The target is the bacterial RNA-binding protein KhpA.

Target sequence: MEELVCYIVSKLVDNPDAVEVIETREEDRVHIQVYIAPEDMGKVIGRQGKIARSIRSIIKAVGTKEQVMVSVDFDERER

Starting nanobody, numbered sequentially along the chain: QVQLVESGGGSVQAGGSLRLSCAASGNISSIKSMGWFRQGPGKEREGVASILPAFGLTYYTDSVKGRFTISQDNAKNTIYLQMNSLKPEDTAMYFCAGYTNNLLGIGKQDKYQYWGRGTQVTVSS

In silico complex, binder last:
């Protein structure tokens, strides 16, 4: 799951060096936290949130196949 | 706890090659980012190259692109730095570093939680 998140985000942003992807697991739950430079946030969220929603849908489908509940959050972080 | 041990340093003439190794042991499954840093005489430590071992994604600082190659052997829990076309300015103590999350670049040294003791590389003209 996190590999796909790393790959997709790396193709969307101008500042990949500011990106960090953190996975945490609790039983049947997986949380993926993505930190992004403020100037790249719009590139990842997309107009009306469409890109972020598509990313979450893809990762949810992978989580369903692996029988885990998954969430993905995107936050800004200065370098 | 994770231990990192570098090897392969030494002295070479300018234009020569060296291959550094960094063997990881301990709770190595927790390490998601690994990298090489270096510190030359009187200089601050700087990033050289990094890798996400699970994904094979690699990153390089501009001064080494085309000359250095980071690679991995996951069966041996080891990363390598192949250094070709060495220059006197590459003279430094080279350190292996590890971090528990995915960095999509070399990142800053203060992100890295585990460090080796370093291996010296000296390039003479």
């Amino acid at each position: 799951m996190e590999e796909l998140v790393c790959y997709i985000v790396s193709k969307l942003v101008d500042n990949p060096d500011a990106v960090e992807v953190i996975e945490t697991r609790e039983e049947d739950r997986v949380h993926i936290q993505v930190y992004i430079a403020p100037e790249d946030m719009g590139k990842v969220i997309g107009r009306q949130g469409k890109i972020a929603r598509s990313i979450r849908s893809i990762i949810k489908a992978v989580g369903t196949k692996e029988q885990v509940m998954v969430s993905v959050d995107f936050d800004e972080r200065e370098r | 706890q994770v231990q990192l041990v570098e090897s392969g340093g030494g002295s070479v003439q300018a234009g020569g090659s060296l291959r550094l190794s960094c063997a990881a042991s301990g709770n190595i499954s927790s390490i998601k980012s690994m990298g090489w840093f270096r510190q030359g005489p009187g200089k601050e430590r700087e990033g050289v190259a990094s890798i996400l071992p699970a994904f094979g994604l690699t990153y390089y600082t501009d001064s080494v692109k085309g000359r250095f190659t980071i690679s991995q052997d996951n069966a041996k829990n080891t990363i390598y730095l192949q250094m070709n076309s060495l220059k006197p300015e590459d003279t430094a103590m080279y350190f292996c570093a590890g971090y528990t999350n995915n960095l999509l670049g070399i990142g800053k040294q203060d992100k890295y939680q585990y460090w080796g003791r370093g291996t010296q590389v000296t390039v003479s003209s």

All structures and binding effects here come from computation, not measurement.

Q: The binder's K32, in CDR1, forms a salt bridge with the target's E2. Is binding lost with K32E?

A: Yes, predicted binding declines sharply, and no reliable bound pose emerges. The likely reason is that reversing the charge turns an attraction to E2 into a repulsion.

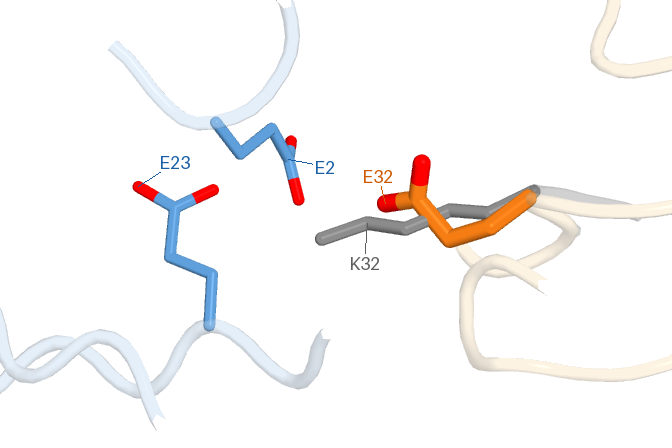
K32E overlaid on the earlier pose near target E2 and E23, with the old side chain gray, the new one orange and target residues blue. These views use one predicted model apiece and draw its polar contacts as dashes; the text follows the consensus of the predictions, so the two can differ.

Q: Binder F55, in CDR2, rests against target E2, E3 and C6. Binder L104, in CDR3, touches target C6, S10 and V19. Does F55H+L104F strengthen, weaken or preserve binding?

A: It weakens binding greatly, by this estimate, and the binder has no dependable placement. Histidine may be too polar or phenylalanine too bulky beside the target's helix, but this step cannot separate the two.

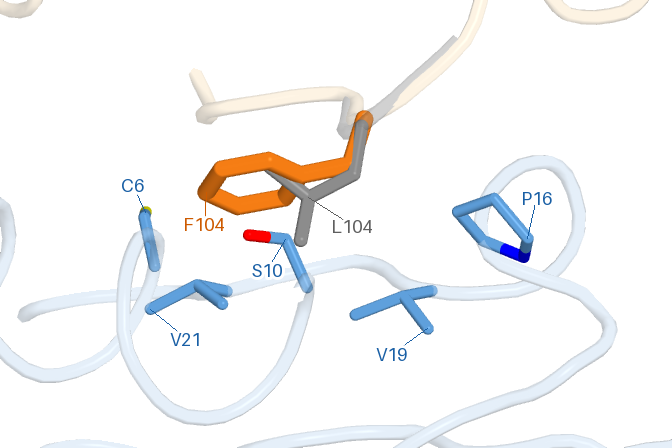
L104F overlaid on the earlier pose, with target C6, S10 and V19.

Q: In CDR3, binder N101 hydrogen-bonds to target E20 and lies against I22. Does the N101Y variant gain or lose affinity?

A: It loses predicted affinity. Tyrosine still touches both residues but makes no hydrogen bond to E20, suggesting that extra bulk does not replace a polar contact here.

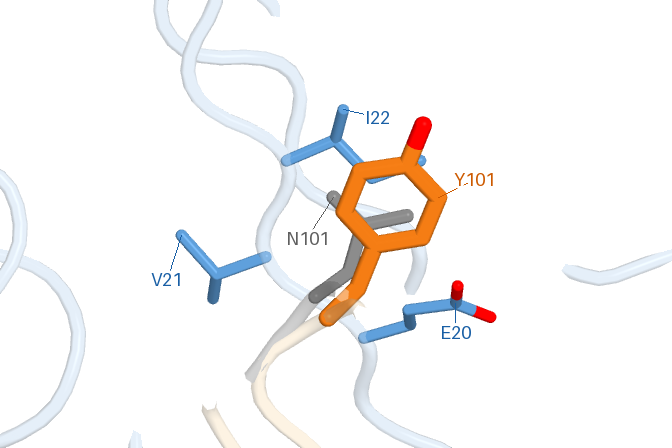
N101Y beside target E20, V21 and I22.

Q: Binder L52, in CDR2, has no consistent target contact, and K108, in CDR3, only grazes target R79. Will L52Q+K108Q let the binder engage more strongly?

A: Yes, more strongly in the prediction, and this becomes the running best. Q52 merely brushes target C6, while Q108 hydrogen-bonds to the backbone of target D17 and V19 and nestles against D17 and A18. Binder A54, Y59 and G107 pick up target E3, P16 and D17 respectively, though some contacts with E2 and C6 go. Q108 looks like the main contributor, but the mutations arrive together.

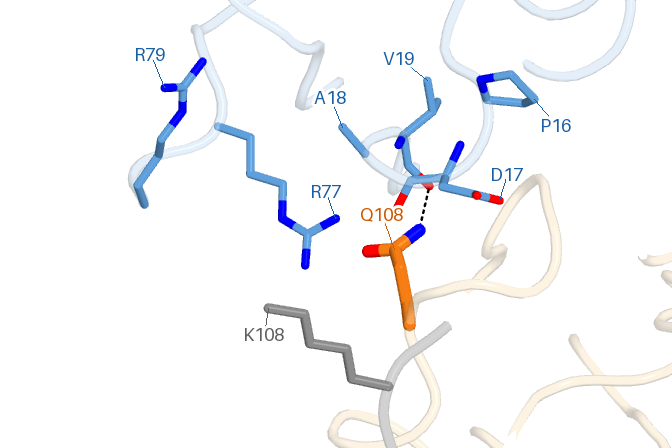
K108Q with target D17, A18, V19 and R79.

Q: Binder N101 still bonds to target E20 and touches I22. What does N101H do to binding?

A: Improvement, as modelled, so H101 joins the running best. Histidine keeps I22 and moves its hydrogen bond to target E2, while binder K32 adds a salt bridge to target E3. Unlike tyrosine, this smaller ring appears to supply both packing and a bond to a glutamate.

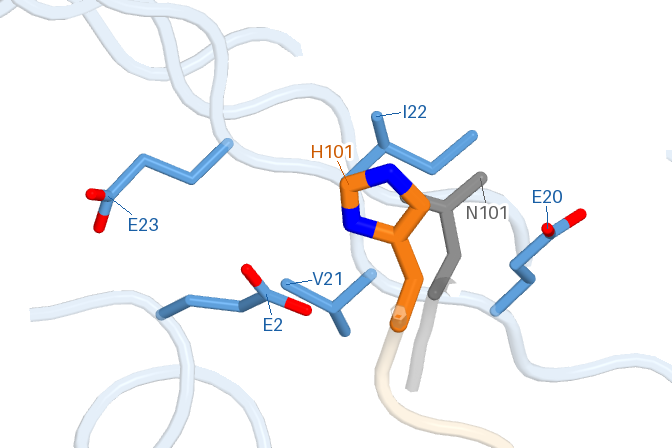
N101H among target E2, E20 and I22.

Q: Binder L103 and K111, both in CDR3, press against target E20, and K111 forms a salt bridge with it despite sitting near target R77. Is binding lost with L103S+K111N?

A: Yes, computed binding falls steeply, with no convincing complex. Removing both the packing and the charge pairing at E20 probably outweighs any relief from repulsion by R77, though each mutation's share is unknown.

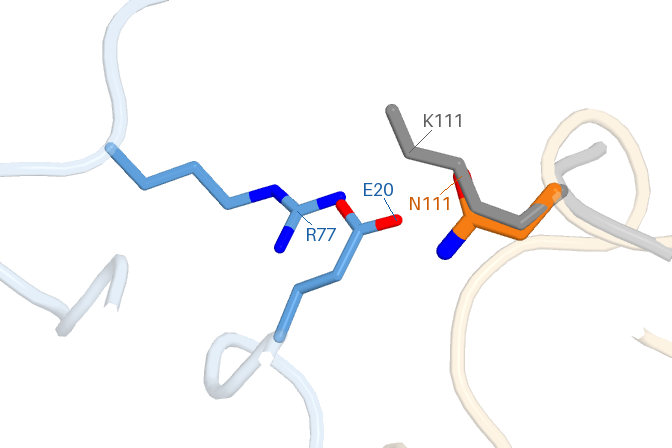
K111N near target E20 and R77.

Q: Binder Q108 holds the backbone of target D17 and V19. What is the best estimate for Q108V: stronger, weaker or preserved binding?

A: Much weaker, by this estimate, and the pose becomes uncertain. Valine's side chain cannot form hydrogen bonds, which supports the idea that the glutamine amide anchors this part of CDR3.

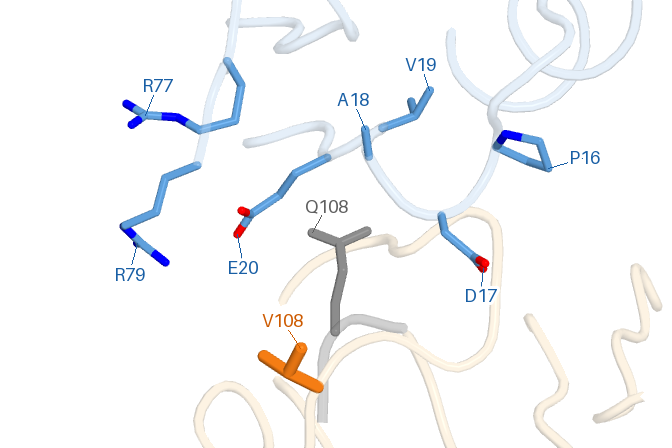
Q108V beside target D17, A18 and V19.

Q: Binder Q52 now just brushes target E3, and D110, in CDR3, has no lasting target contact. Does Q52L+D110E gain or lose affinity?

A: It loses a great deal of predicted affinity, and no trustworthy pose is found. The contacts do not explain this. Q52 may matter more than it appears to, or D110E may be responsible.

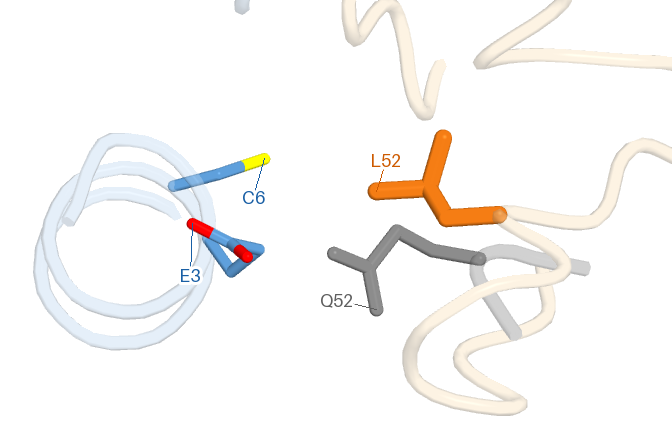
Q52L near target E3 and C6.

Q: Binder N102, in CDR3, hydrogen-bonds to target E2, lies against E2, E3 and C6, and pairs backbones with V21. Will N102S make the binder engage more strongly?

A: Yes, binding is predicted to strengthen, and S102 enters the running best. Serine keeps the bonds to E2 and V21 and the contact with C6. Binder H101 now also leans on E2, although K32 loses its salt bridge to E3. The shorter side chain may leave its neighbor more room.

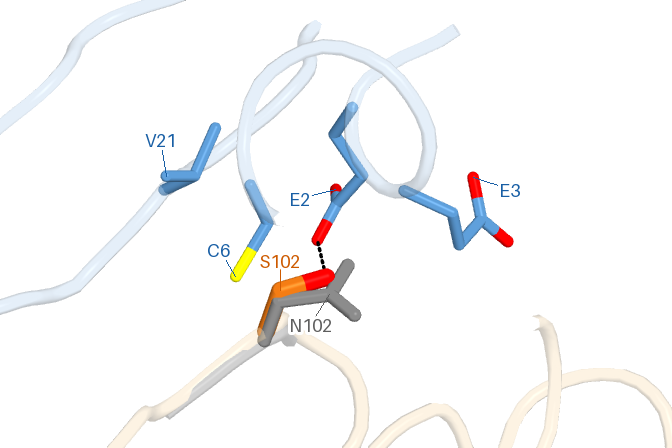
N102S with target E2, E3, C6 and V21.

Q: Binder H101 bonds to target E2 and rests on E2 and I22. Which word sums up the effect of H101G?

A: Decline, and a large one in the prediction. Glycine only skims target E2 and V21. Losing the side chain removes the hydrogen bond and the I22 contact, and may also loosen the loop.

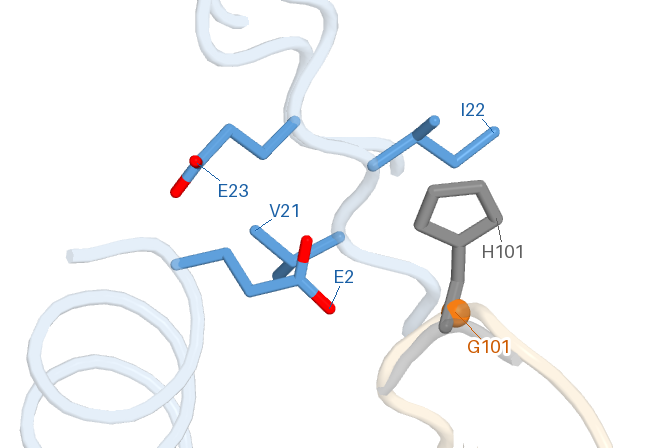
H101G near target E2, V21 and I22.

Q: Binder L104 sits against target C6, S10, P16 and V19, while its neighbor G105 grazes target P16 and D17. Is binding lost with L104V+G105N?

A: Yes, modelled binding drops heavily. Valine keeps the backbone bond to V19 and touches P16 and D17, but no longer reaches C6 or S10. N105 bonds to the D17 backbone, while binder G107 and Q108 lose their bonds to that residue. Poorer packing, a rearranged loop or both could be the cause.

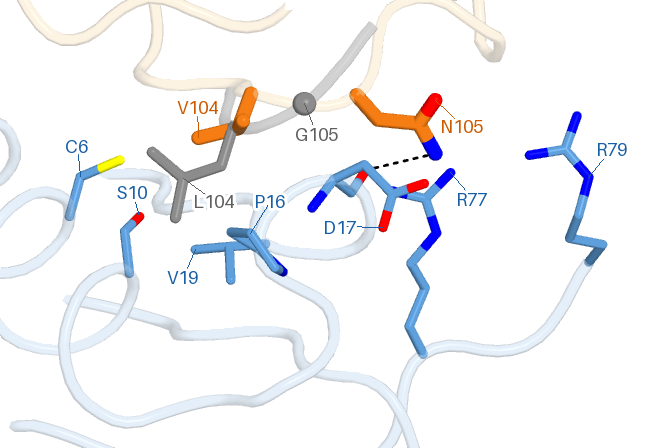
L104V+G105N with target C6, S10, P16 and D17.

Q: Binder L104 covers that patch of target C6, S10, P16 and V19. Would L104R alone strengthen, weaken or preserve binding?

A: It weakens binding, by this estimate. Arginine still lies along C6, P16 and V19 and hydrogen-bonds to S10, but binder G107 and Q108 again lose their bonds to D17. Its long stem may partly imitate leucine, with the charged tip harder to accommodate.

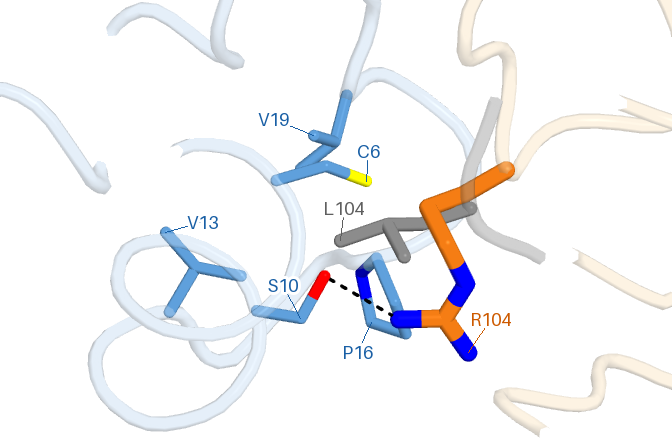
L104R among target C6, S10, P16 and V19.

Q: With the same leucine on the same patch as the starting point, does L104K gain or lose affinity?

A: It loses predicted affinity by a wide margin. Lysine retains target P16 and V19 but misses C6 and S10, and binder Q108 loses its bond to V19. This largely nonpolar patch seems to disfavor charge, and lysine may fare worse than arginine because it also lets go of the C6 helix.

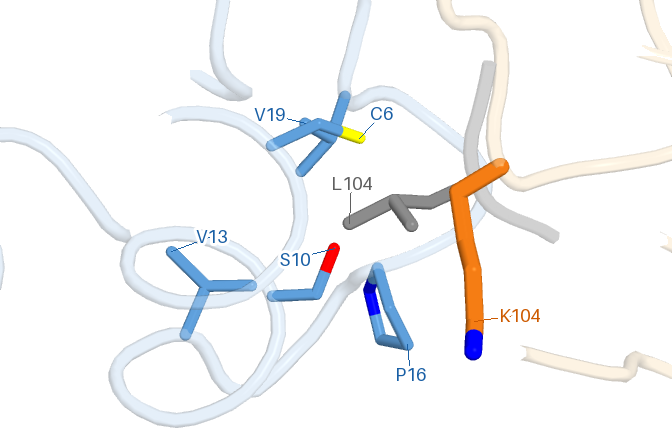
L104K among target C6, S10, P16 and V19.

Q: Binder Y59, in CDR2, lies against target P16. Will Y59M let the binder hold on more strongly?

A: No, far less strongly, as computed. Methionine touches P16 and D17, but binder Q108 stops packing against target D17 and A18 and meets R77. Aromatic rings stack well on proline, so a flexible chain may give poorer support.

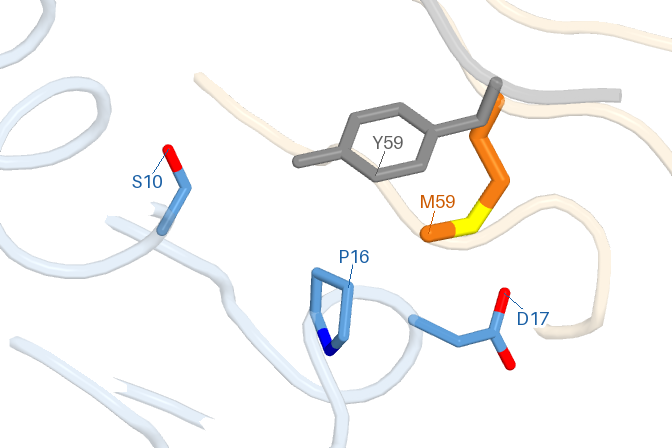
Y59M beside target S10, P16 and D17.

Q: Binder Y59 rests on target P16, and binder G105 lightly touches P16 and D17. What follows from Y59T+G105N?

A: Decline, predicted to be steep. Threonine trades P16 for D17, and N105 pairs backbones with D17. Binder L104 loses its packing on target S10 and V19, and I106 loses its bond to D17. Either the missing ring or the replaced glycine could be shifting CDR3.

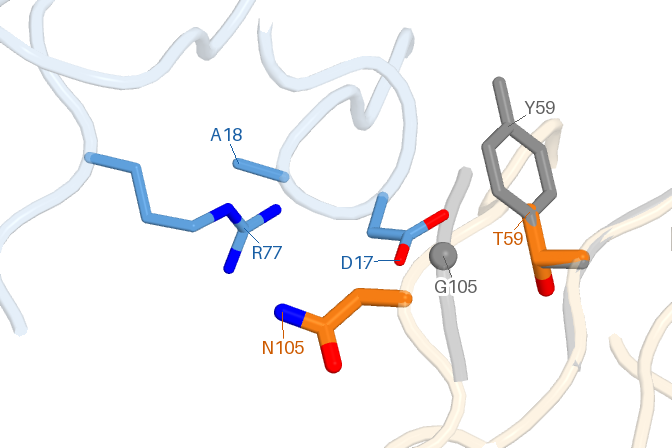
Y59T+G105N near target D17, A18 and R77, with the earlier binder overlaid on the new pose.

Q: Binder H101 and S102 both hydrogen-bond to target E2, and they touch I22 and C6 respectively. Is binding lost with H101K+S102N?

A: Yes, expected binding declines greatly. Lysine lies on target E20 and I22 without bonding to E2, and N102 keeps its side-chain bond to E2 but not the backbone one. This undoes an earlier gain, and losing histidine's hydrogen bond plausibly adds to the cost.

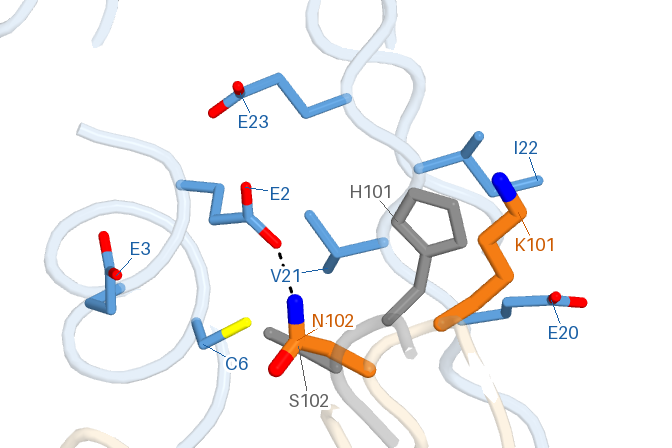
H101K+S102N with target E2, C6, E20 and I22.

The best design overall carries L52Q+N101H+N102S+K108Q. It is predicted to bind far better than the starting nanobody, with a confidently modelled interface.

Final sequence: QVQLVESGGGSVQAGGSLRLSCAASGNISSIKSMGWFRQGPGKEREGVASIQPAFGLTYYTDSVKGRFTISQDNAKNTIYLQMNSLKPEDTAMYFCAGYTHSLLGIGQQDKYQYWGRGTQVTVSS

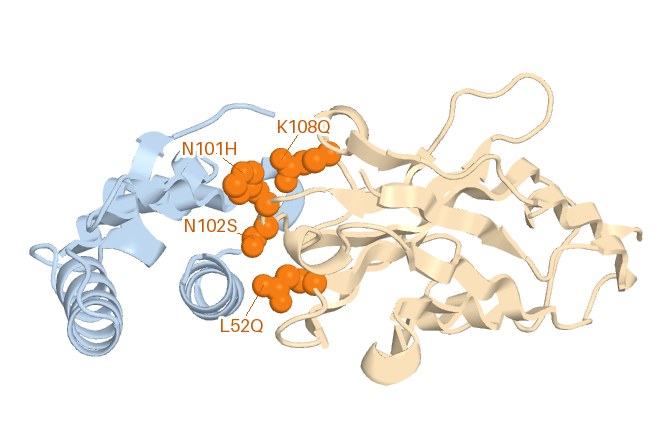
The final complex, with the target pale blue, the binder pale orange and the side chains that differ from the start as orange spheres.

The predictions favor a binder whose CDR3 pairs backbones with target V19 and V21 and meets the surrounding glutamates with complementary side chains. Binder K32 supplies a positive charge for target E2, while binder Y99, L103 and K111 give target E20 a hydrogen bond, packing and a salt bridge. Position 101 does best with histidine, which both packs and hydrogen-bonds, next to a small polar serine at 102.

On the patch formed by target C6, S10, P16 and V19, the predictions prefer leucine at binder position 104, with an aromatic Y59 against P16. Binder F55 and L57 cover the helix around target Y7. Glutamine is favored at 108, where it bonds to the target's backbone, and Q52 is worth keeping although its role is unresolved.

The predictions argue against a negative charge at binder position 32, a positive one at 104, loss of the ring at 59, and side chains that give up the hydrogen bonds at 101 or 108. Resizing L104, replacing G105 and stripping the contacts around target E20 also look risky, though that evidence comes only from paired mutations.